# Designing a minibinder against Peptidase M15A

Target, bacterial Peptidase M15A: MSVYLSPNFTLQELIVSQTAARQGLRNLPGPGERVNLERLAKTVLQPLRDHVGRPVVITSGYRSLAVNRAVGGSSGSAHMSGLAADLHIPGMSVRQVMHTIKGLQLPFDQMIDEFGSWVHVGLSTGRNRHQILNARFVNGRAHYTELKL

Starting binder: EEEEEDEEDDEEEDEDILEILEELKRKVEEIRRRWFEGGDLTKEEKFFIGAYDYFGENKFKRLEKRPVRSLSKSDRQVYRFIKRRLRR

Predicted starting complex, target first:
Amino acid sequence: MSVYLSPNFTLQELIVSQTAARQGLRNLPGPGERVNLERLAKTVLQPLRDHVGRPVVITSGYRSLAVNRAVGGSSGSAHMSGLAADLHIPGMSVRQVMHTIKGLQLPFDQMIDEFGSWVHVGLSTGRNRHQILNARFVNGRAHYTELKL
Amino acid sequence: EEEEEDEEDDEEEDEDILEILEELKRKVEEIRRRWFEGGDLTKEEKFFIGAYDYFGENKFKRLEKRPVRSLSKSDRQVYRFIKRRLRR
């Protein structure tokens, strides 16, 4: 039985990790992270889905510490708090998705064009910074710079 | 890496880039197909996605035979990182 956080988003899809399954890692959010995931689904993901009328595919949501390390995530990742999701929308470019999130005035602390491949969107527990960033591969590492939409 | 680049002869610089970049393209296409249906990426998979993005989609639409020496210094460095990862 799926646990729905909003009409089109389940807890299961926001915590699924193929990396966790392959490596035998736990990826179970605690109560605080679950509240955060519900807030993310209700205030960002569901309104985006309602507007575009297309599936919003979650490639990464909640990450335990072990999962975050295994996927090369930062030590301060909002994913570990259940405050971020990586997503894409079939038929839309990363930039189109980001313009839509901005144009709908959806909340975000950070929104990132990750290598032209997916959108990272995250919330803060406090005041959102509304940072818009671009990730580029530089000398074997991700390099993040301000992006003007 | 701080490793001194070997004083290899001109064979590396005459090496055609097509095989390595075609492999990168195929690897990225494979990764994207699985990822499209949902699921996370490993650190290595993110590396291949990032390297693909570095050269850009247009590069891979019209891949053609070219020697390594035709690449800029920066492009050559990225090419070598890709080659090392694919040839492990």

All structures and binding changes described here were predicted by a computational model rather than observed in experiments.

## Helix 2 and the end of helix 1

The first mutant, I49A, was predicted to impair binding greatly relative to the starting design, the initial baseline. In binder helix 2, I49 had only grazed target F115, S117 and W118, yet with alanine the binder could not be placed reliably. The larger side chain may have supported the helix beside this aromatic patch.

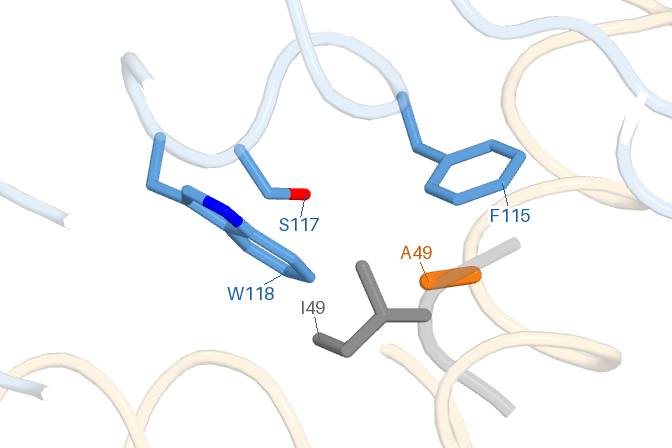
I49A near target F115, S117 and W118, with the old side chain gray, the new one orange and target residues blue. Each close-up shows one of several predicted models, with close polar atoms joined by dashes; the text follows the consensus of the predictions, so the two can differ.

E37L/K43R/K46H/D53K gave a large predicted loss. Binder E37, in helix 1, had brushed target V57. In helix 2, K43 had rested against target G72, K46 had met target W118 and hydrogen-bonded to the V71 backbone, and D53 had touched target F115 and formed a salt bridge with R136. Reversing that charge could have been costly, but no credible complex emerged and no swap could be singled out.

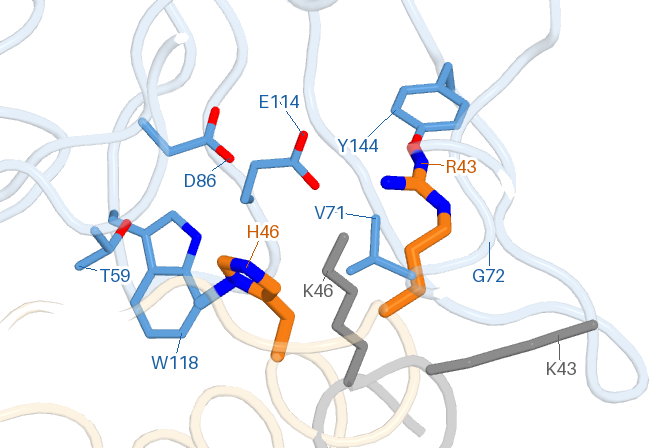
K46H and K43R, with target residues including V71, G72 and W118.

With F36L, in helix 1, predicted binding fell sharply. The phenylalanine had lain against target H88 and P90, and the mutant had no dependable placement. Leucine is also hydrophobic, but perhaps fitted less well in this design.

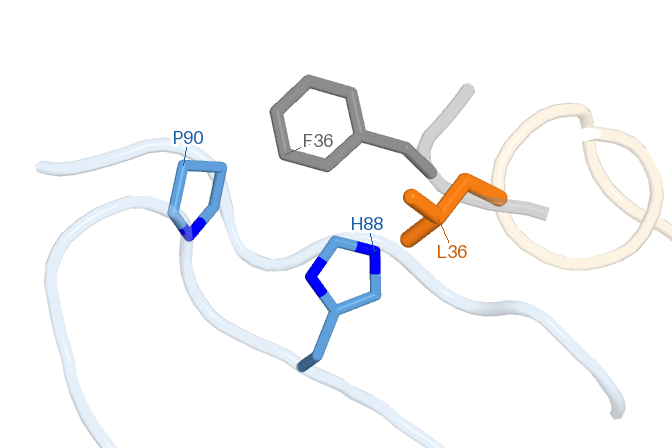
F36L beside target H88 and P90.

E45F, in helix 2, was predicted to impair binding severely and left the binder's position uncertain. The glutamate had made only marginal contact with target R22. Losing a negative charge near that arginine may have mattered, though so light a contact explained little.

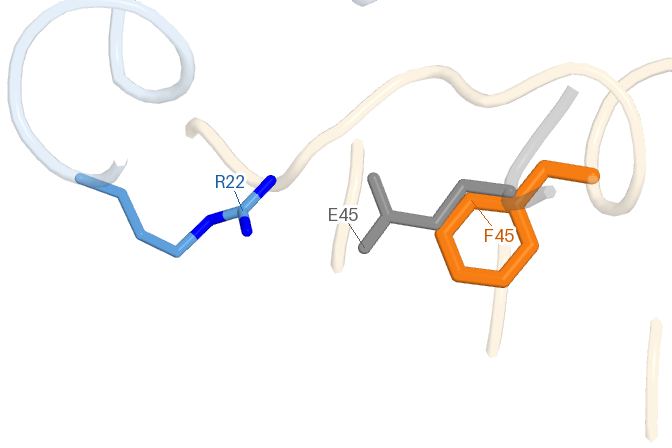
E45F near target R22.

## The binder's loop and the surface around target F137

The helix 2 swap F47L was predicted to improve binding. Leucine kept the contact with target F137. Elsewhere, binder F81 shifted from target N139 to F137, and the backbone of binder F36 gained a hydrogen bond to target H88. A smaller hydrophobic residue may have let its neighbors settle around the target ring. This mutant became the baseline.

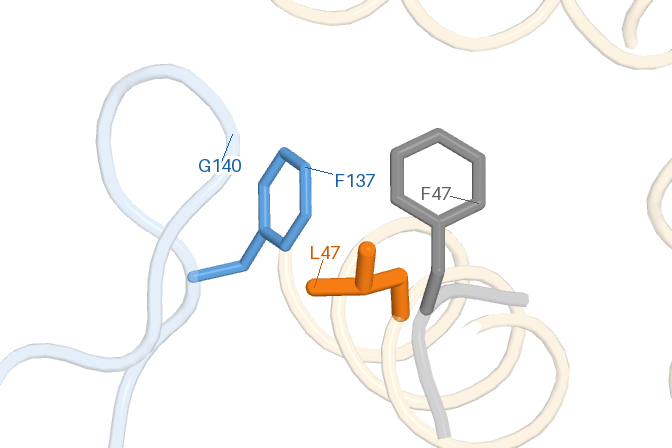
F47L beside target F137 and G140.

A51Q brought a large predicted loss against the new baseline. In helix 2, alanine had sat directly against target F137; with glutamine, no reliable complex was found. There was probably too little room for a longer, polar side chain.

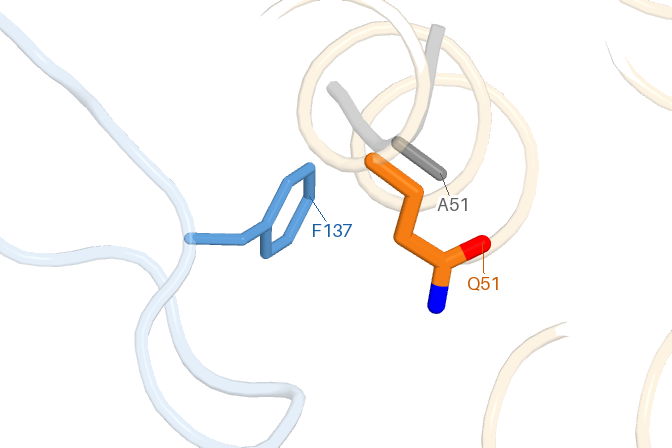
A51Q next to target F137.

For G38N, in the loop between helices 1 and 2, the prediction was a steep loss. The glycine backbone had hydrogen-bonded to target Q18, whereas the mutant's contacts were unresolved. Glycine permits unusually tight turns, and asparagine may have altered the loop's shape.

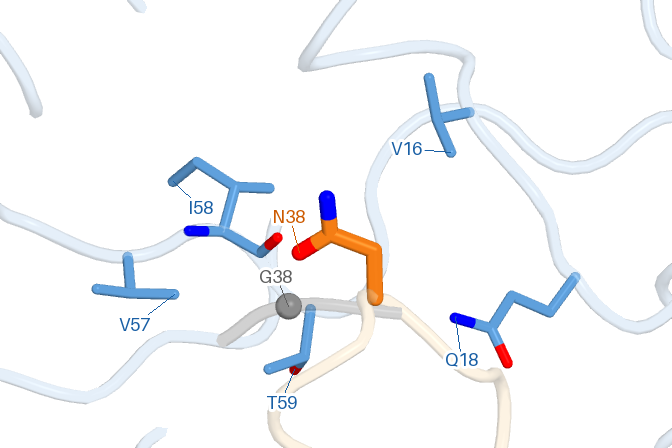
G38N among target V16, Q18, V57, I58 and T59.

Y54M was predicted to impair binding greatly. This helix 2 tyrosine had leaned on target F137, and its replacement left no trustworthy binding arrangement. Flexible methionine presumably could not reproduce the fit between two rigid rings.

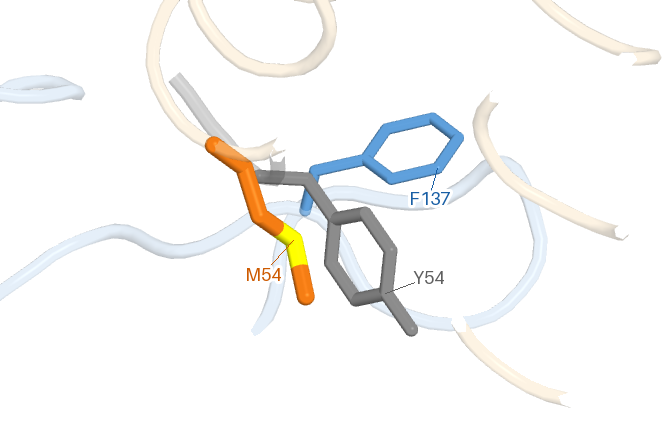
Y54M beside target F137.

From D53N came a large predicted loss, with no clear position for the binder. In this baseline, the helix 2 aspartate touched target F115 but lacked its original salt bridge to target R136. Asparagine has nearly the same shape, which suggested that charge mattered, although the contacts did not show how.

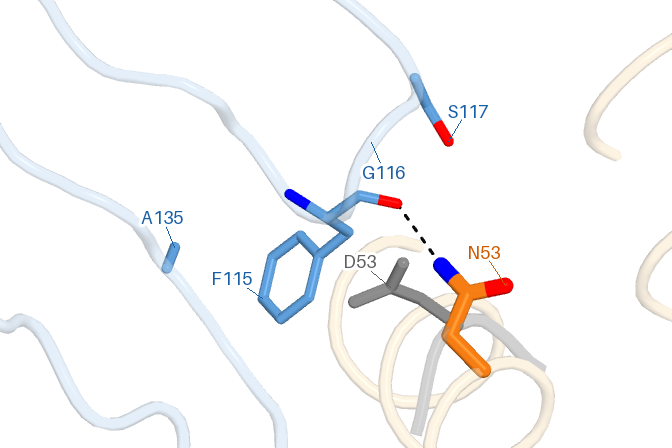
D53N near target F115, G116, S117 and A135.

Together, G39P/D40S/K46S/L47F were predicted to impair binding severely. In the binder's loop, G39 had skimmed target Q18, I58 and T59. Binder D40 had hydrogen-bonded to target S17 and T19 and the backbones of Q18 and T19, while its own backbone paired with that of target T59. Serine probably could not reproduce this network or the reach of binder K46, and L47F undid the earlier swap beside target F137. The complex was unresolved, and the cause could not be isolated.

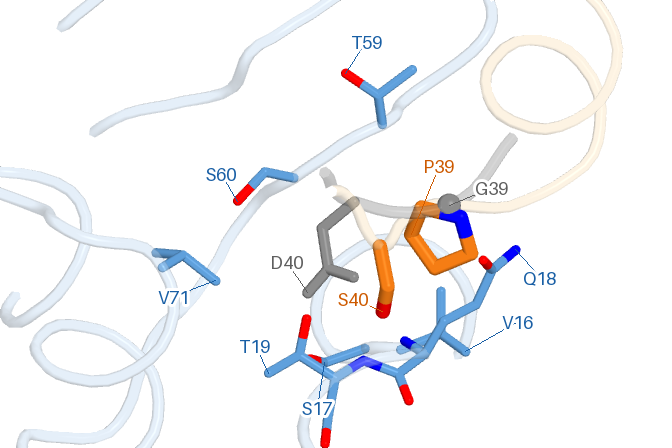
D40S and G39P, overlaid on the earlier design's pose, near target S17, Q18, T19 and T59.

## Side chains facing target S117, W118 and their surroundings

K46M, in helix 2, produced a predicted loss. Methionine kept the contact with target W118 and removed a positive charge close to target R63, but gave up lysine's hydrogen bond to the target V71 backbone. Binder F36 and G38 also lost backbone hydrogen bonds, while binder K43 gained one to target V71 and binder L47 reached target R141. Lysine's bond apparently outweighed the nearby repulsion.

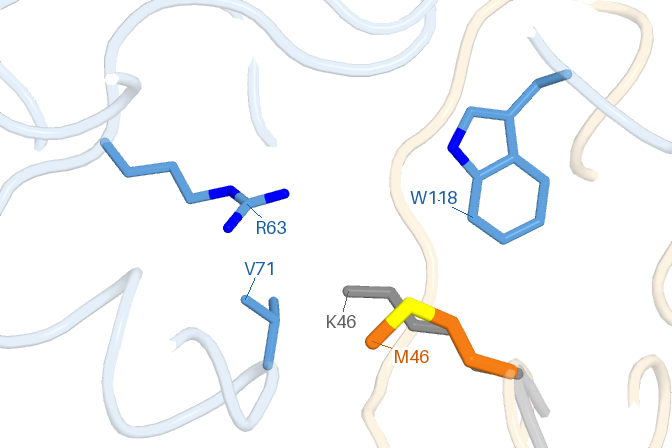
K46M among target R63, V71 and W118.

Predicted binding dropped steeply with A51D, and no convincing complex formed in the model. A charged group had replaced the helix 2 methyl that touched target F137. As with glutamine, the result suggested a tight, nonpolar site.

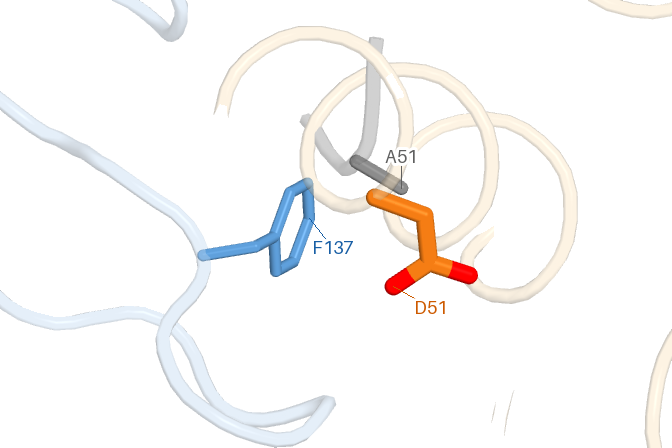
A51D next to target F137.

The helix 1 swap R32L led to a large predicted loss. Arginine had hydrogen-bonded to target S117, which leucine scarcely reached. Binder F36 lost its contact with target P90 and its backbone bond to H88, and binder G38 lost its bond to target Q18. New contacts appeared with target T19, V71 and R141, so the loss may have reflected a wider shift in how the binder sat.

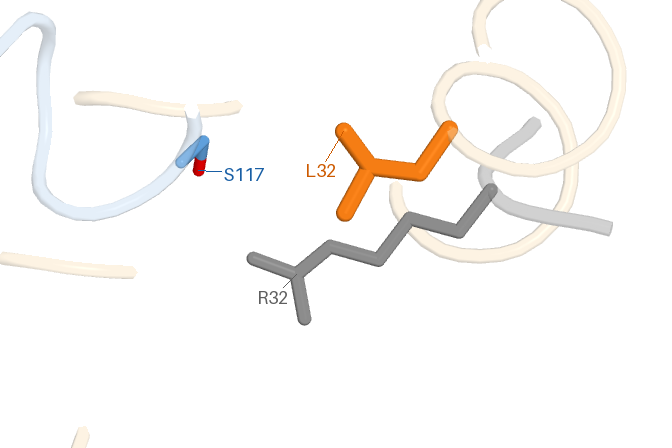
R32L near target S117.

R32F/E37R/D40E/K43D was predicted to impair binding greatly, and the binder could not be positioned with confidence. The swaps removed the arginine bonded to target S117, reversed charges near target V57 and G72, and lengthened the loop acid held by target S17 and T19. Glutamate may have overshot that site, but any of the swaps could have contributed.

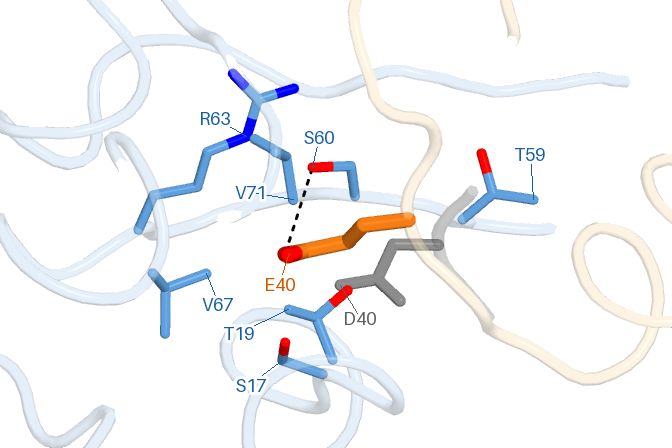
D40E, with target residues including S17, T19 and T59.

L41G carried a heavy predicted loss. The loop leucine had nestled against target W118, while the mutant had no well-defined interface. Glycine removed that hydrophobic side chain and probably loosened the loop as well.

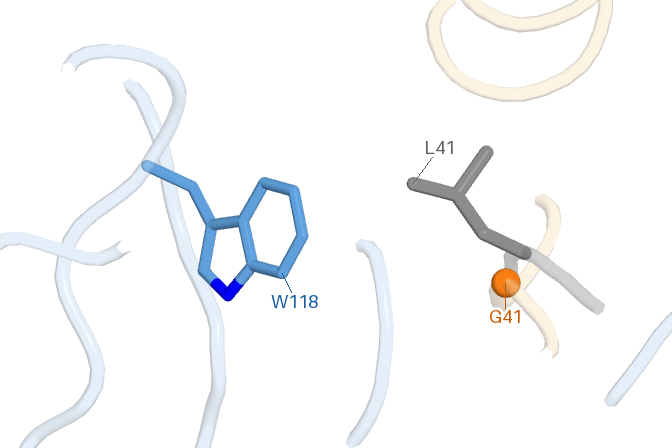
L41G beside target W118.

## Across helices 1, 2 and 4

For L47A/A51V/Q77E/F81H, the model predicted a large loss. Binder L47 and A51 in helix 2 and F81 in helix 4 had surrounded target F137. F81 had also met target G140, and binder Q77 had lightly touched target N139. The mutant's contacts were uncertain; the combined changes in size and polarity plausibly disrupted this hydrophobic cluster.

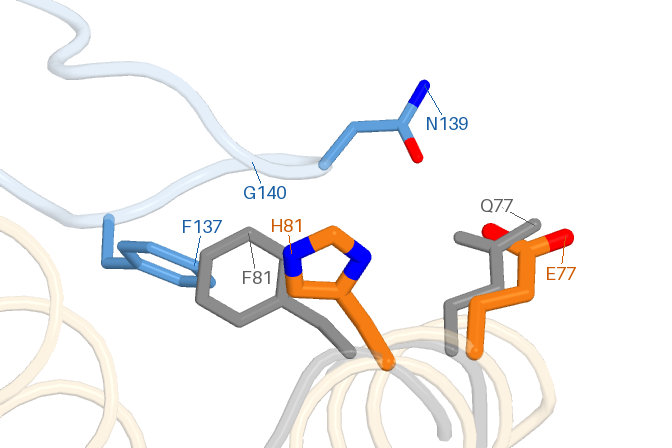
F81H and Q77E, overlaid on the earlier design's pose, near target F137, N139 and G140.

W35L, in helix 1, yielded a predicted gain. Tryptophan had pressed against target T59, H88, S117 and W118. Leucine retained T59, S117 and W118 and engaged H88 through a backbone hydrogen bond instead, while binder I49 settled onto target F115. Less bulk may have allowed a closer fit. The hydrogen bonds from binder R32 to target S117 and binder G38 to target Q18 disappeared, so neither seemed essential in itself. W35L joined F47L in the baseline.

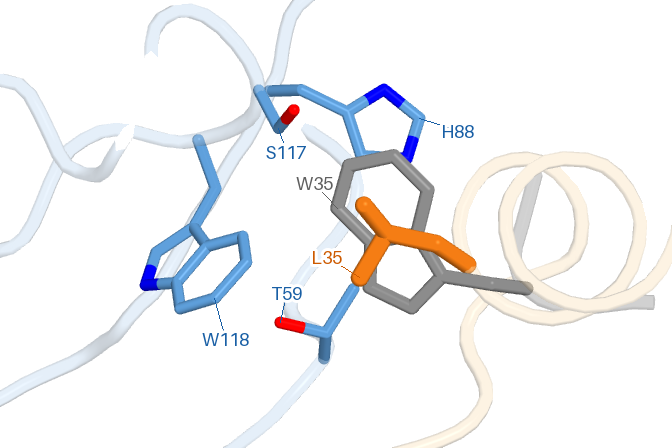
W35L among target T59, H88, S117 and W118.

F36R/K43R/F81W/I82V was predicted to improve binding, and all four swaps were kept. In helix 1, R36 only brushed target V57 and H88, giving up phenylalanine's contacts with H88 and P90. In helix 2, R43 still touched target G72, but lost a backbone bond to target A70 and lay near the like-charged target R141. In helix 4, W81 kept the contacts with target F137 and G140, and position 82 made no consistent contact before or after. Binder L47 also gained contact with target G140. The broader tryptophan ring may have helped, but the contacts did not clearly explain the gain, and no swap was tested alone.

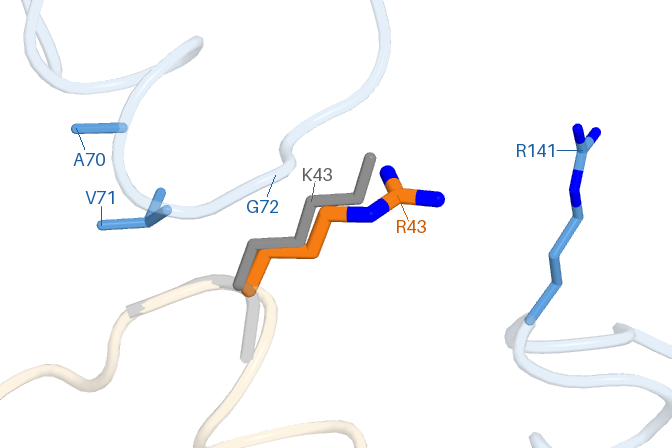
K43R near target A70, V71, G72 and R141.

## The interface as a whole

The best design overall carried W35L/F36R/K43R/F47L/F81W/I82V. It showed a large predicted gain over the start, with a confidently modelled interface.

Final binder: EEEEEDEEDDEEEDEDILEILEELKRKVEEIRRRLREGGDLTREEKLFIGAYDYFGENKFKRLEKRPVRSLSKSDRQVYRWVKRRLRR

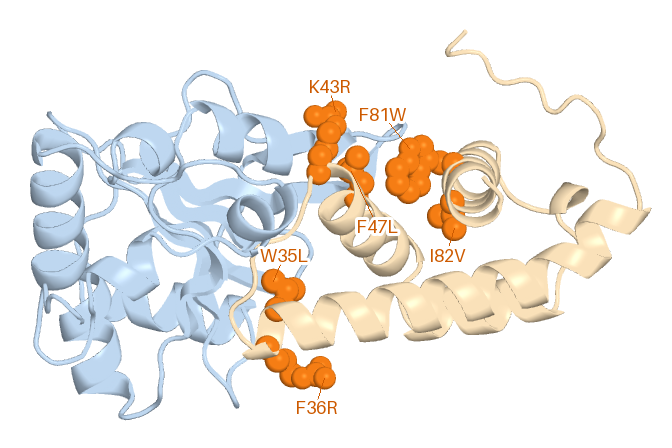
The final complex, with the target pale blue, the binder pale orange and side chains that differ from the start as orange spheres.

The predictions favored a fitted hydrophobic surface around target F137: leucine at binder position 47, a small alanine at 51, and aromatic rings at 54 and 81, with V78 alongside. Near target F115 and W118, they favored aliphatic side chains at binder L35, L41 and I49, and an aspartate at 53. Binder D40 supplied the main polar anchor, to target S17, Q18, T19 and T59, although it was changed only in combinations. Glycine at binder position 38, arginine at 32, glutamate at 45 and lysine at 46 were each preferred to the single swap tried.

The predictions argued against longer, polar residues at binder position 51, trimming 41 or 49, and neutralizing 53. Leucine in place of an aromatic residue was favored at 35 and 47 but disfavored at 36, where arginine was accepted alongside other swaps, so the preferred shape depended on the individual site.